Designing a nanobody against mycothiol acetyltransferase

An arginine on a loop of mycothiol acetyltransferase, with aspartates close by, marks the site explored here. All structures and outcomes below come from a computer model and, however plausible, have not been checked by experiment.

Target sequence: MSAEAQSEIIVRPVRDVDAEALGRVHAQCWHETYDHLISKAALEKVSPRRMAELWTHWAAQGPEFKMSVALVDREIVGFVGSGPARDKDAPAFRELYFIYLLDALHGTGIGQKLFDAAVEKDEPLYLWVAEDNPRAHRFYTRNGFALDGATHTEPFLGETLTEVRFVRS

Starting nanobody: QVQLVESGGGLVQAGGSLRLSCAASGYTPSDFSEGWYRQAPGKERELVAGISYIIDSTYYADSVKGRFTISRDNAKNTVYLQMNSLKPEDTAVYYCAARDLSRPRASYWGQGTQVTVSS

Co-folded model of the target and the binder:
Amino acid sequence: MSAEAQSEIIVRPVRDVDAEALGRVHAQCWHETYDHLISKAALEKVSPRRMAELWTHWAAQGPEFKMSVALVDREIVGFVGSGPARDKDAPAFRELYFIYLLDALHGTGIGQKLFDAAVEKDEPLYLWVAEDNPRAHRFYTRNGFALDGATHTEPFLGETLTEVRFVRS
Amino acid sequence: QVQLVESGGGLVQAGGSLRLSCAASGYTPSDFSEGWYRQAPGKERELVAGISYIIDSTYYADSVKGRFTISRDNAKNTVYLQMNSLKPEDTAVYYCAARDLSRPRASYWGQGTQVTVSS
């Protein structure tokens, strides 16, 4: 039903109390994002509890790290993180670490609200994203990013994943 | 901030054993997955073994399966590579690397430790 048209949507900074819900949502987003790239057996080993432990750490990061959640009717449905570049040869000083939204909420504008919470207007930054993720590629292109030709293939969940780099100047 | 320091390399006879250590600082064990890579002269760096906290699993290259074991001591924030039945072709600089669990790419690298296996 059209409950989404009347749903309360909030984007706010991550809090300590969000960690358990974030662990579940993060794991689910990995299932949804990588199910065509990584075997189901590998994805089933992803532990929401261990991801929640990660989030207790991320929630305590200093102000250089911009971590926010999106809530629909008080339930966390997505999250975003940005901060200082982590690669030695980084093409910008800031990096979008992640942006994830449950599949059911794609196409609702919530992804853009999350992005805007982590990235300032016209801010230069870069990111890595799976090569075979056309929805994400369109989203980044719409937000002013372009591929710079960098790519890597790395082990992921005991298998491999190829990523490409997007840069916004 | 994040630092990785390898130790335990050296010269060893074929058939012998070595244990490499990677002392990590500047992060919490639950935040990262770690791996050992190696690079022989004139060759590309290759992943030898990996350990993922998120899925509680390990990975080994085919060339080292059954001979090498990766493990982690969370209290010491240290990753180990036990290398048994060493062969001359295992000669390389061994690098410890860590990846932020927000993406698969390894983000931090140690300076490397030399392993030389004589016949």

Residues are numbered sequentially along each chain, not by an antibody scheme. Each trial makes one mutation in the parent, the best design so far. The starting nanobody has no reliably predicted position on the target.

1. What does R99I do in the binder's CDR3 loop? It is computed to be unfavorable. The nanobody finds no dependable placement with either side chain, so contacts cannot explain the result, and Arg99 stays.

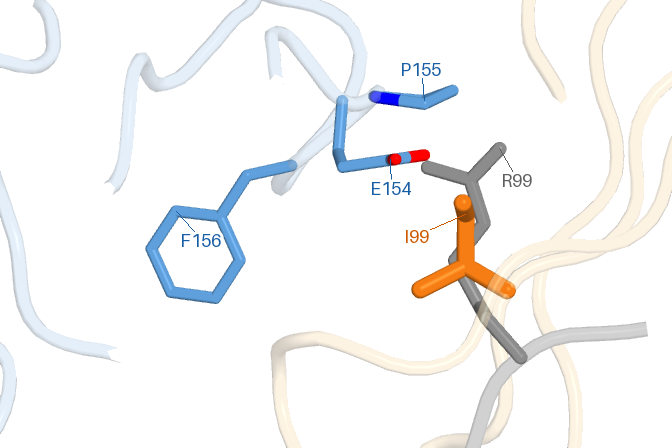
R99I is shown near the target's Glu154, Pro155 and Phe156, with the old side chain gray, the new one orange and target residues blue. The close-ups each come from a single predicted structure, whose polar contacts are dashed; only those that persist from model to model count as bonds in the text.

2. How does I55Q fare in CDR2? The computed effect is neutral. With either the hydrophobic or the polar side chain, the binding position remains uncertain, and the parent keeps Ile55.

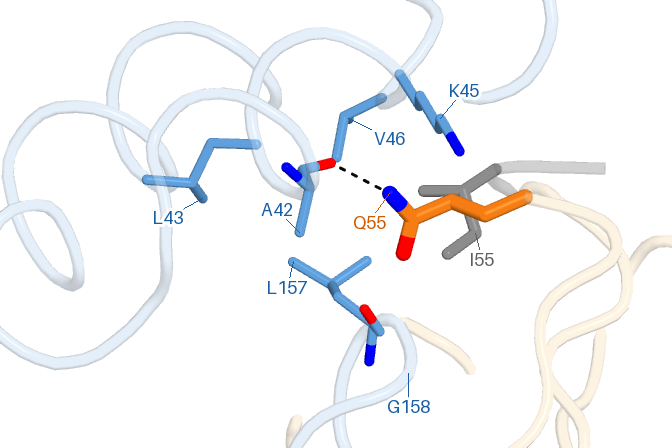
I55Q is shown with the target's Ala42, Lys45, Val46 and Leu157.

3. What comes of S102K in CDR3? This mutation is computed to be unfavorable and is dropped. Lysine adds length and positive charge, but without a settled complex there are no contacts to interpret.

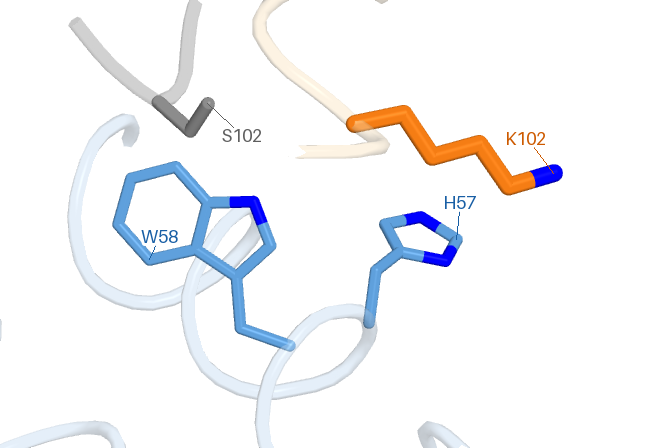
S102K is shown near the target's His57 and Trp58, with the old binder overlaid on the new pose.

4. And P104V, further along CDR3? It is computed to be favorable and gives the new parent. The nanobody now takes a defined position, with its Val104 against the target's Phe156, Leu161 and Glu163. Valine probably suits this largely hydrophobic patch, and removing the proline ring may also free the backbone.

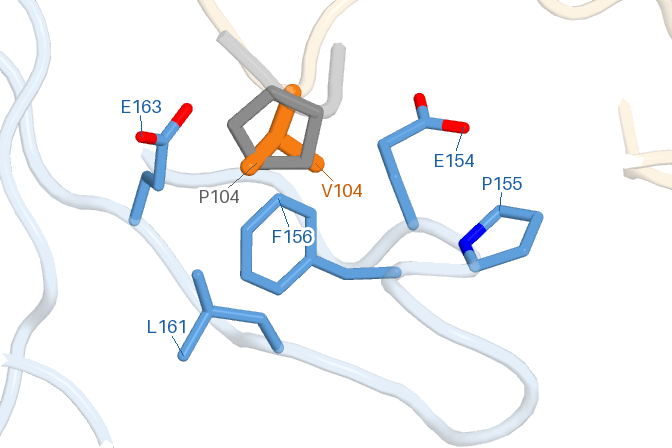
P104V is shown with the target's Phe156, Leu161 and Glu163.

5. What happens with D100N in CDR3? The result is computed to be strongly unfavorable. The parent's Asp100 rests on the target's Trp58 and forms a salt bridge with its Arg86. Asparagine has a similar shape but no charge, and with it the complex is no longer reliably placed. Asp100 stays.

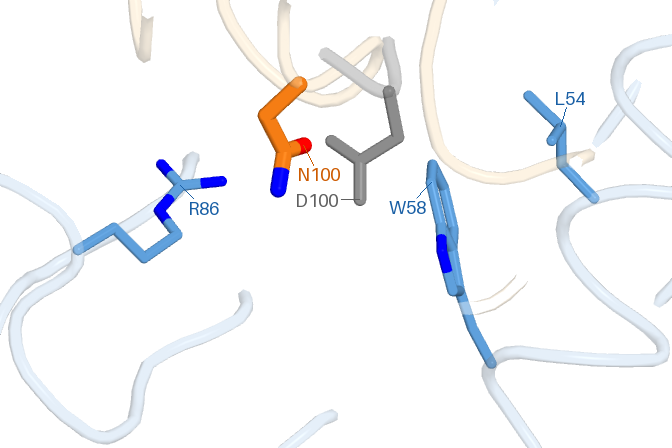
D100N is shown with the target's Leu54, Trp58 and Arg86.

6. What about D100G at the same position? It is computed to make little difference, and the parent stands. Glycine gives up the salt bridge and the Trp58 contact, only grazing the target's Arg86, while the binder's Ser102 loses its hydrogen bond to that arginine. These losses leave the tolerance unexplained, but charge alone cannot account for the asparagine result.

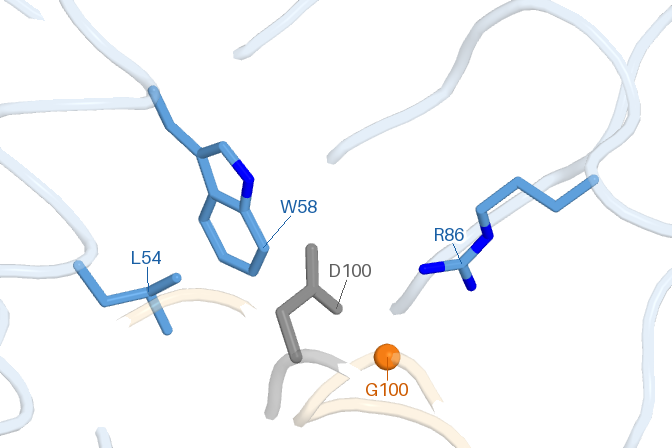
D100G is shown with the target's Leu54, Trp58 and Arg86.

7. How does D31L in CDR1 turn out? It is computed to be strongly favorable and is carried forward. The binder's Asp31 lay against the target's Leu54, whereas Leu31 covers both Leu54 and Glu53. Leucine plausibly matches the hydrophobic neighbor better and removes a negative charge near the glutamate. The binder's Phe32 also reaches the target's His57, and its framework Tyr37 and Leu47 meet the target's Glu154, though some contacts elsewhere lapse.

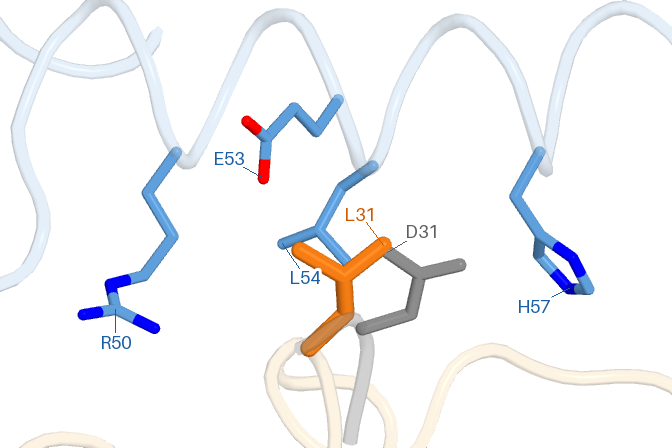
D31L is shown with the target's Arg50, Glu53, Leu54 and His57.

8. What is the effect of D100E? It is computed to be strongly unfavorable, so Asp100 remains. In this parent the aspartate hydrogen-bonds to the target's Trp58 as well as pairing with Arg86. Glutamate still touches the arginine but makes neither bond, suggesting that one extra carbon puts the charge out of position.

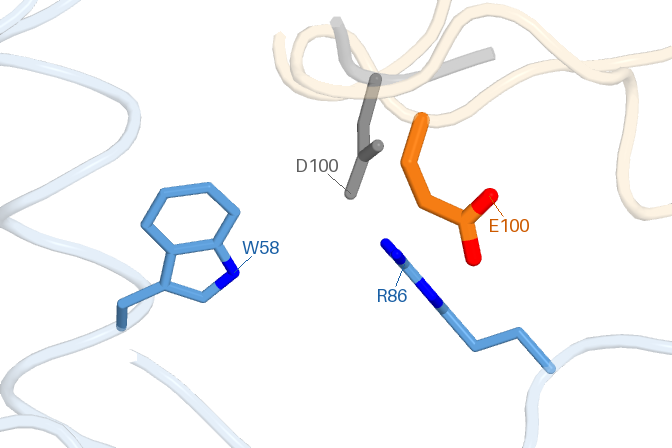
D100E is shown with the target's Trp58 and Arg86.

9. How does S102K behave in the current parent? The mutation is computed to be highly unfavorable and is discarded. The binder's Ser102 hydrogen-bonds to the target's Arg86 and sits against Phe98. Lysine reaches further, to the target's Trp58, Tyr97 and Gln61, but brings a positive charge close to Arg86, and the nanobody shifts. Repulsion and bulk probably outweigh the added contacts.

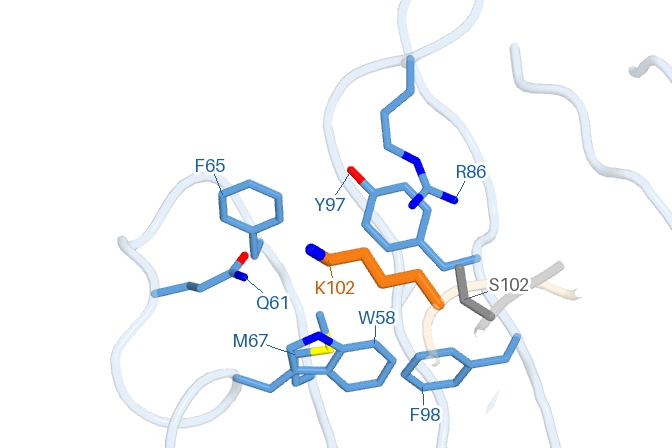
S102K is shown with the target's Trp58, Gln61, Arg86, Tyr97 and Phe98.

10. What follows from R99N? This change is computed to be favorable and joins the parent. The binder's Arg99 had a salt bridge to the target's Glu154, a hydrogen bond to the Pro155 backbone and contact with Phe156, while Asn99 merely brushes Phe156. The benefit may be indirect: the binder's Leu31 gains the target's His57, and its Arg105 backbone forms a hydrogen bond to the target's Glu163.

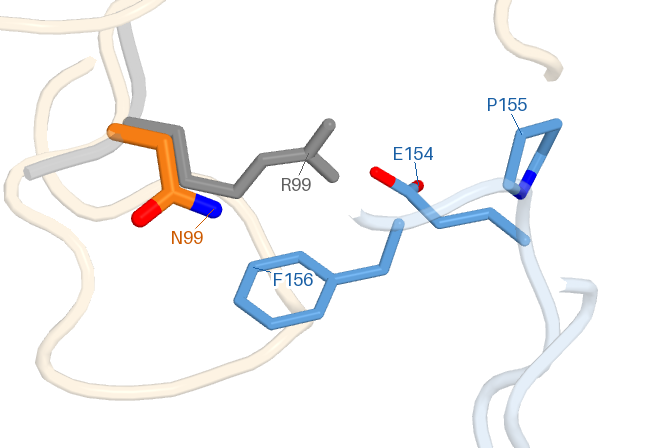
R99N is shown with the target's Glu154, Pro155 and Phe156.

11. What does Y27S do in CDR1? It is computed to be very unfavorable, and Tyr27 is kept. The tyrosine only skims the target's His57, and serine only skims Gln61. Yet the binder's Tyr37, Ile54 and Tyr59 each lose a contact, so the ring may help shape the nanobody's binding surface.

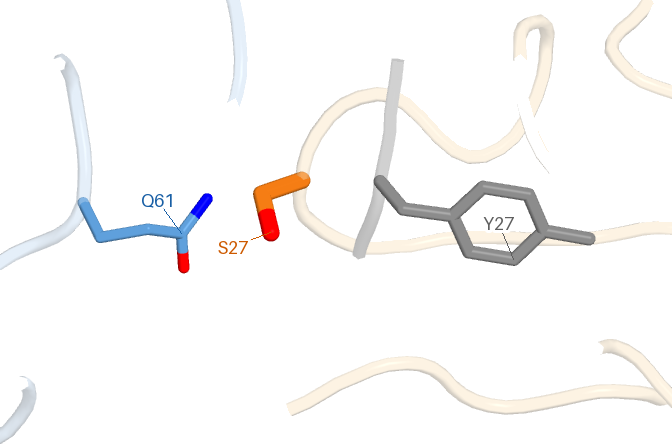
Y27S is shown near the target's Gln61, with the old binder overlaid on the new pose.

12. How does N99I compare with the parent? It is computed to be strongly unfavorable, so Asn99 stays. Isoleucine trades a faint touch on the target's Phe156 for no lasting contact. The nanobody moves, and its Leu31 leaves the target's Glu53, Leu54 and His57. Isoleucine has now lost to both arginine and asparagine, perhaps because a branched, hydrophobic side chain disturbs the base of CDR3.

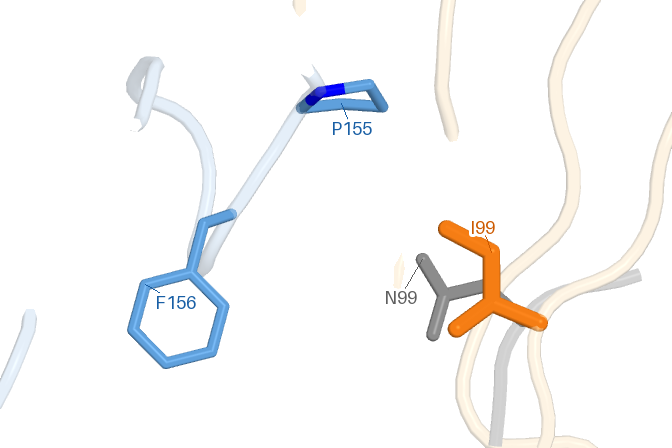
N99I is shown with the target's Pro155 and Phe156.

13. What becomes of the design with D100V? The outcome is computed to be highly unfavorable, leaving the parent unchanged. Valine can make neither aspartate's hydrogen bond to the target's Trp58 nor its salt bridge to Arg86, and it hardly reaches the tryptophan. The nanobody shifts, and its Leu31 comes off the target helix.

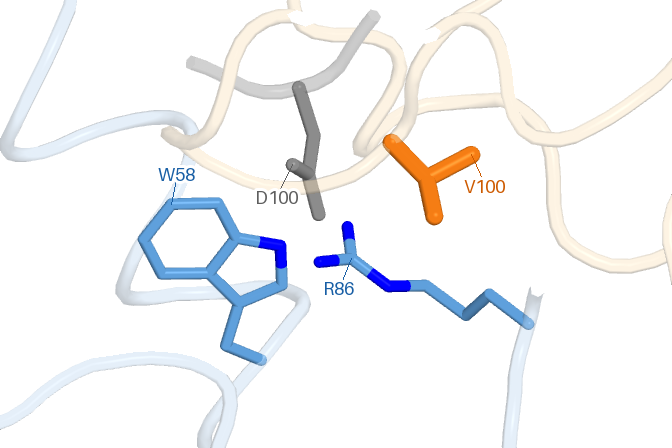
D100V is shown with the target's Trp58 and Arg86.

14. And Y27L in CDR1? This is computed to be unfavorable and is not kept. Leucine lacks even tyrosine's light contact with the target's His57, and the binder's Leu31 loses that histidine too. Together with the serine result, this suggests that the aromatic side chain gives support that hydrophobicity alone cannot supply.

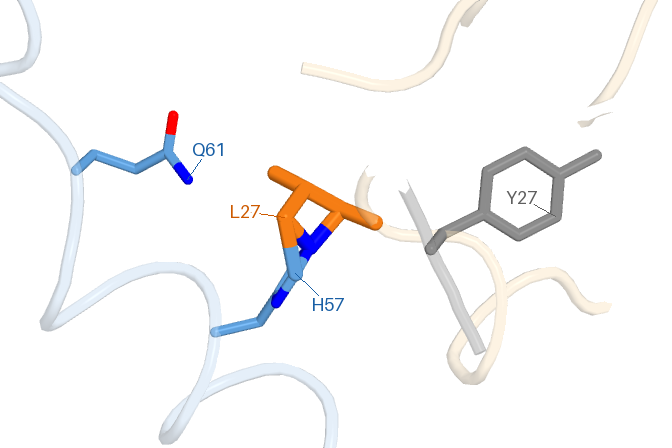
Y27L is shown with the target's His57 and Gln61.

15. What does S107D bring to CDR3? It is computed to be strongly unfavorable, and Ser107 stays. The serine lies against the target's Arg86, and aspartate keeps that contact while adding a salt bridge. However, the binder's Leu31, Phe32 and Ile54 each lose a contact. A further acid near Arg86 may compete with the binder's Asp100 and strain the fit.

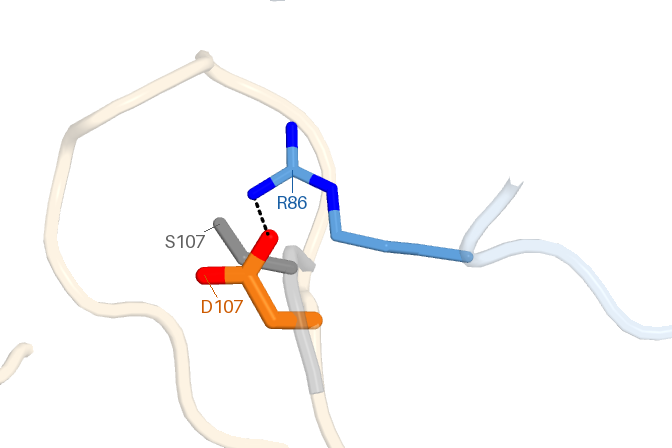
S107D is shown with the target's Arg86.

16. How does V104N fare? The change is computed to be very unfavorable, so Val104 is retained. Valine fits against the target's Phe156, Leu161 and Glu163, and its backbone hydrogen-bonds to that glutamate. Asparagine still touches the first two and bonds to Glu163, but the nanobody shifts and its Leu31 loses the target helix. A polar amide probably suits this hydrophobic patch poorly.

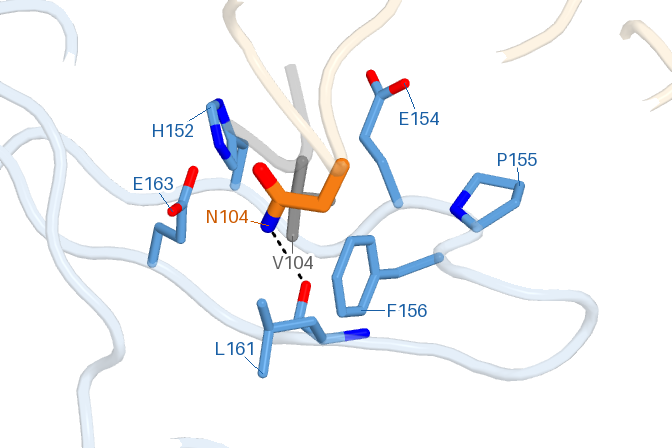
V104N is shown with the target's Phe156, Leu161 and Glu163.

The best design overall carries D31L/R99N/P104V. It is computed to be far more favorable than the start, and its interface is predicted with confidence.

Final nanobody: QVQLVESGGGLVQAGGSLRLSCAASGYTPSLFSEGWYRQAPGKERELVAGISYIIDSTYYADSVKGRFTISRDNAKNTVYLQMNSLKPEDTAVYYCAANDLSRVRASYWGQGTQVTVSS

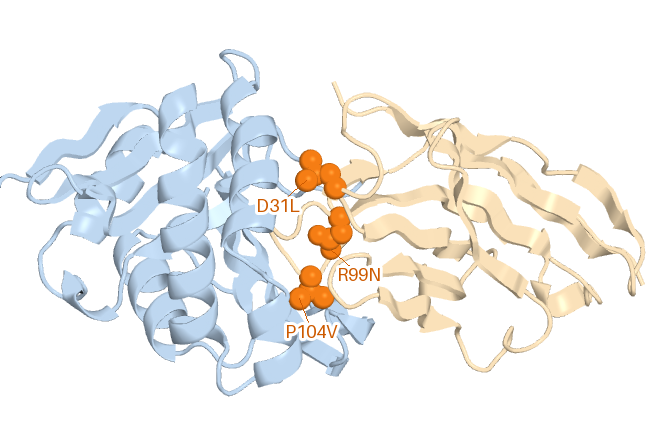
The whole final complex is shown with the target pale blue, the binder pale orange and side chains that differ from the start as orange spheres.

What does this target want from a binder? The predictions favor hydrophobic side chains at two places: the binder's Leu31 on the helix bearing Glu53, Leu54 and His57, and its Val104 on the target's Phe156 and Leu161. Around the target's Arg86, they favor short polar partners: Asp100, which also bonds to the target's Trp58, and serines at binder positions 102 and 107. Asparagine is preferred at binder position 99 and tyrosine at 27, although both make little direct contact.

Other modelled contacts were not tested by mutation. The binder's Arg103 and Arg105 pair with the target's Asp87, Asp89 and Glu95, its Leu101 meets the target's Trp30, Leu54 and Phe156, and its Ile54 rests on the target's Val46 and Leu157.

In the binder, the predictions argue against isoleucine at 99, lysine at 102, aspartate at 31 or 107, proline or asparagine at 104, and serine or leucine at 27. At 100, glycine was the only replacement tolerated, and it was tried only in an earlier parent. A salt bridge is not itself a predicted gain here, since one mutation that adds one is unfavorable and another that removes one is favorable.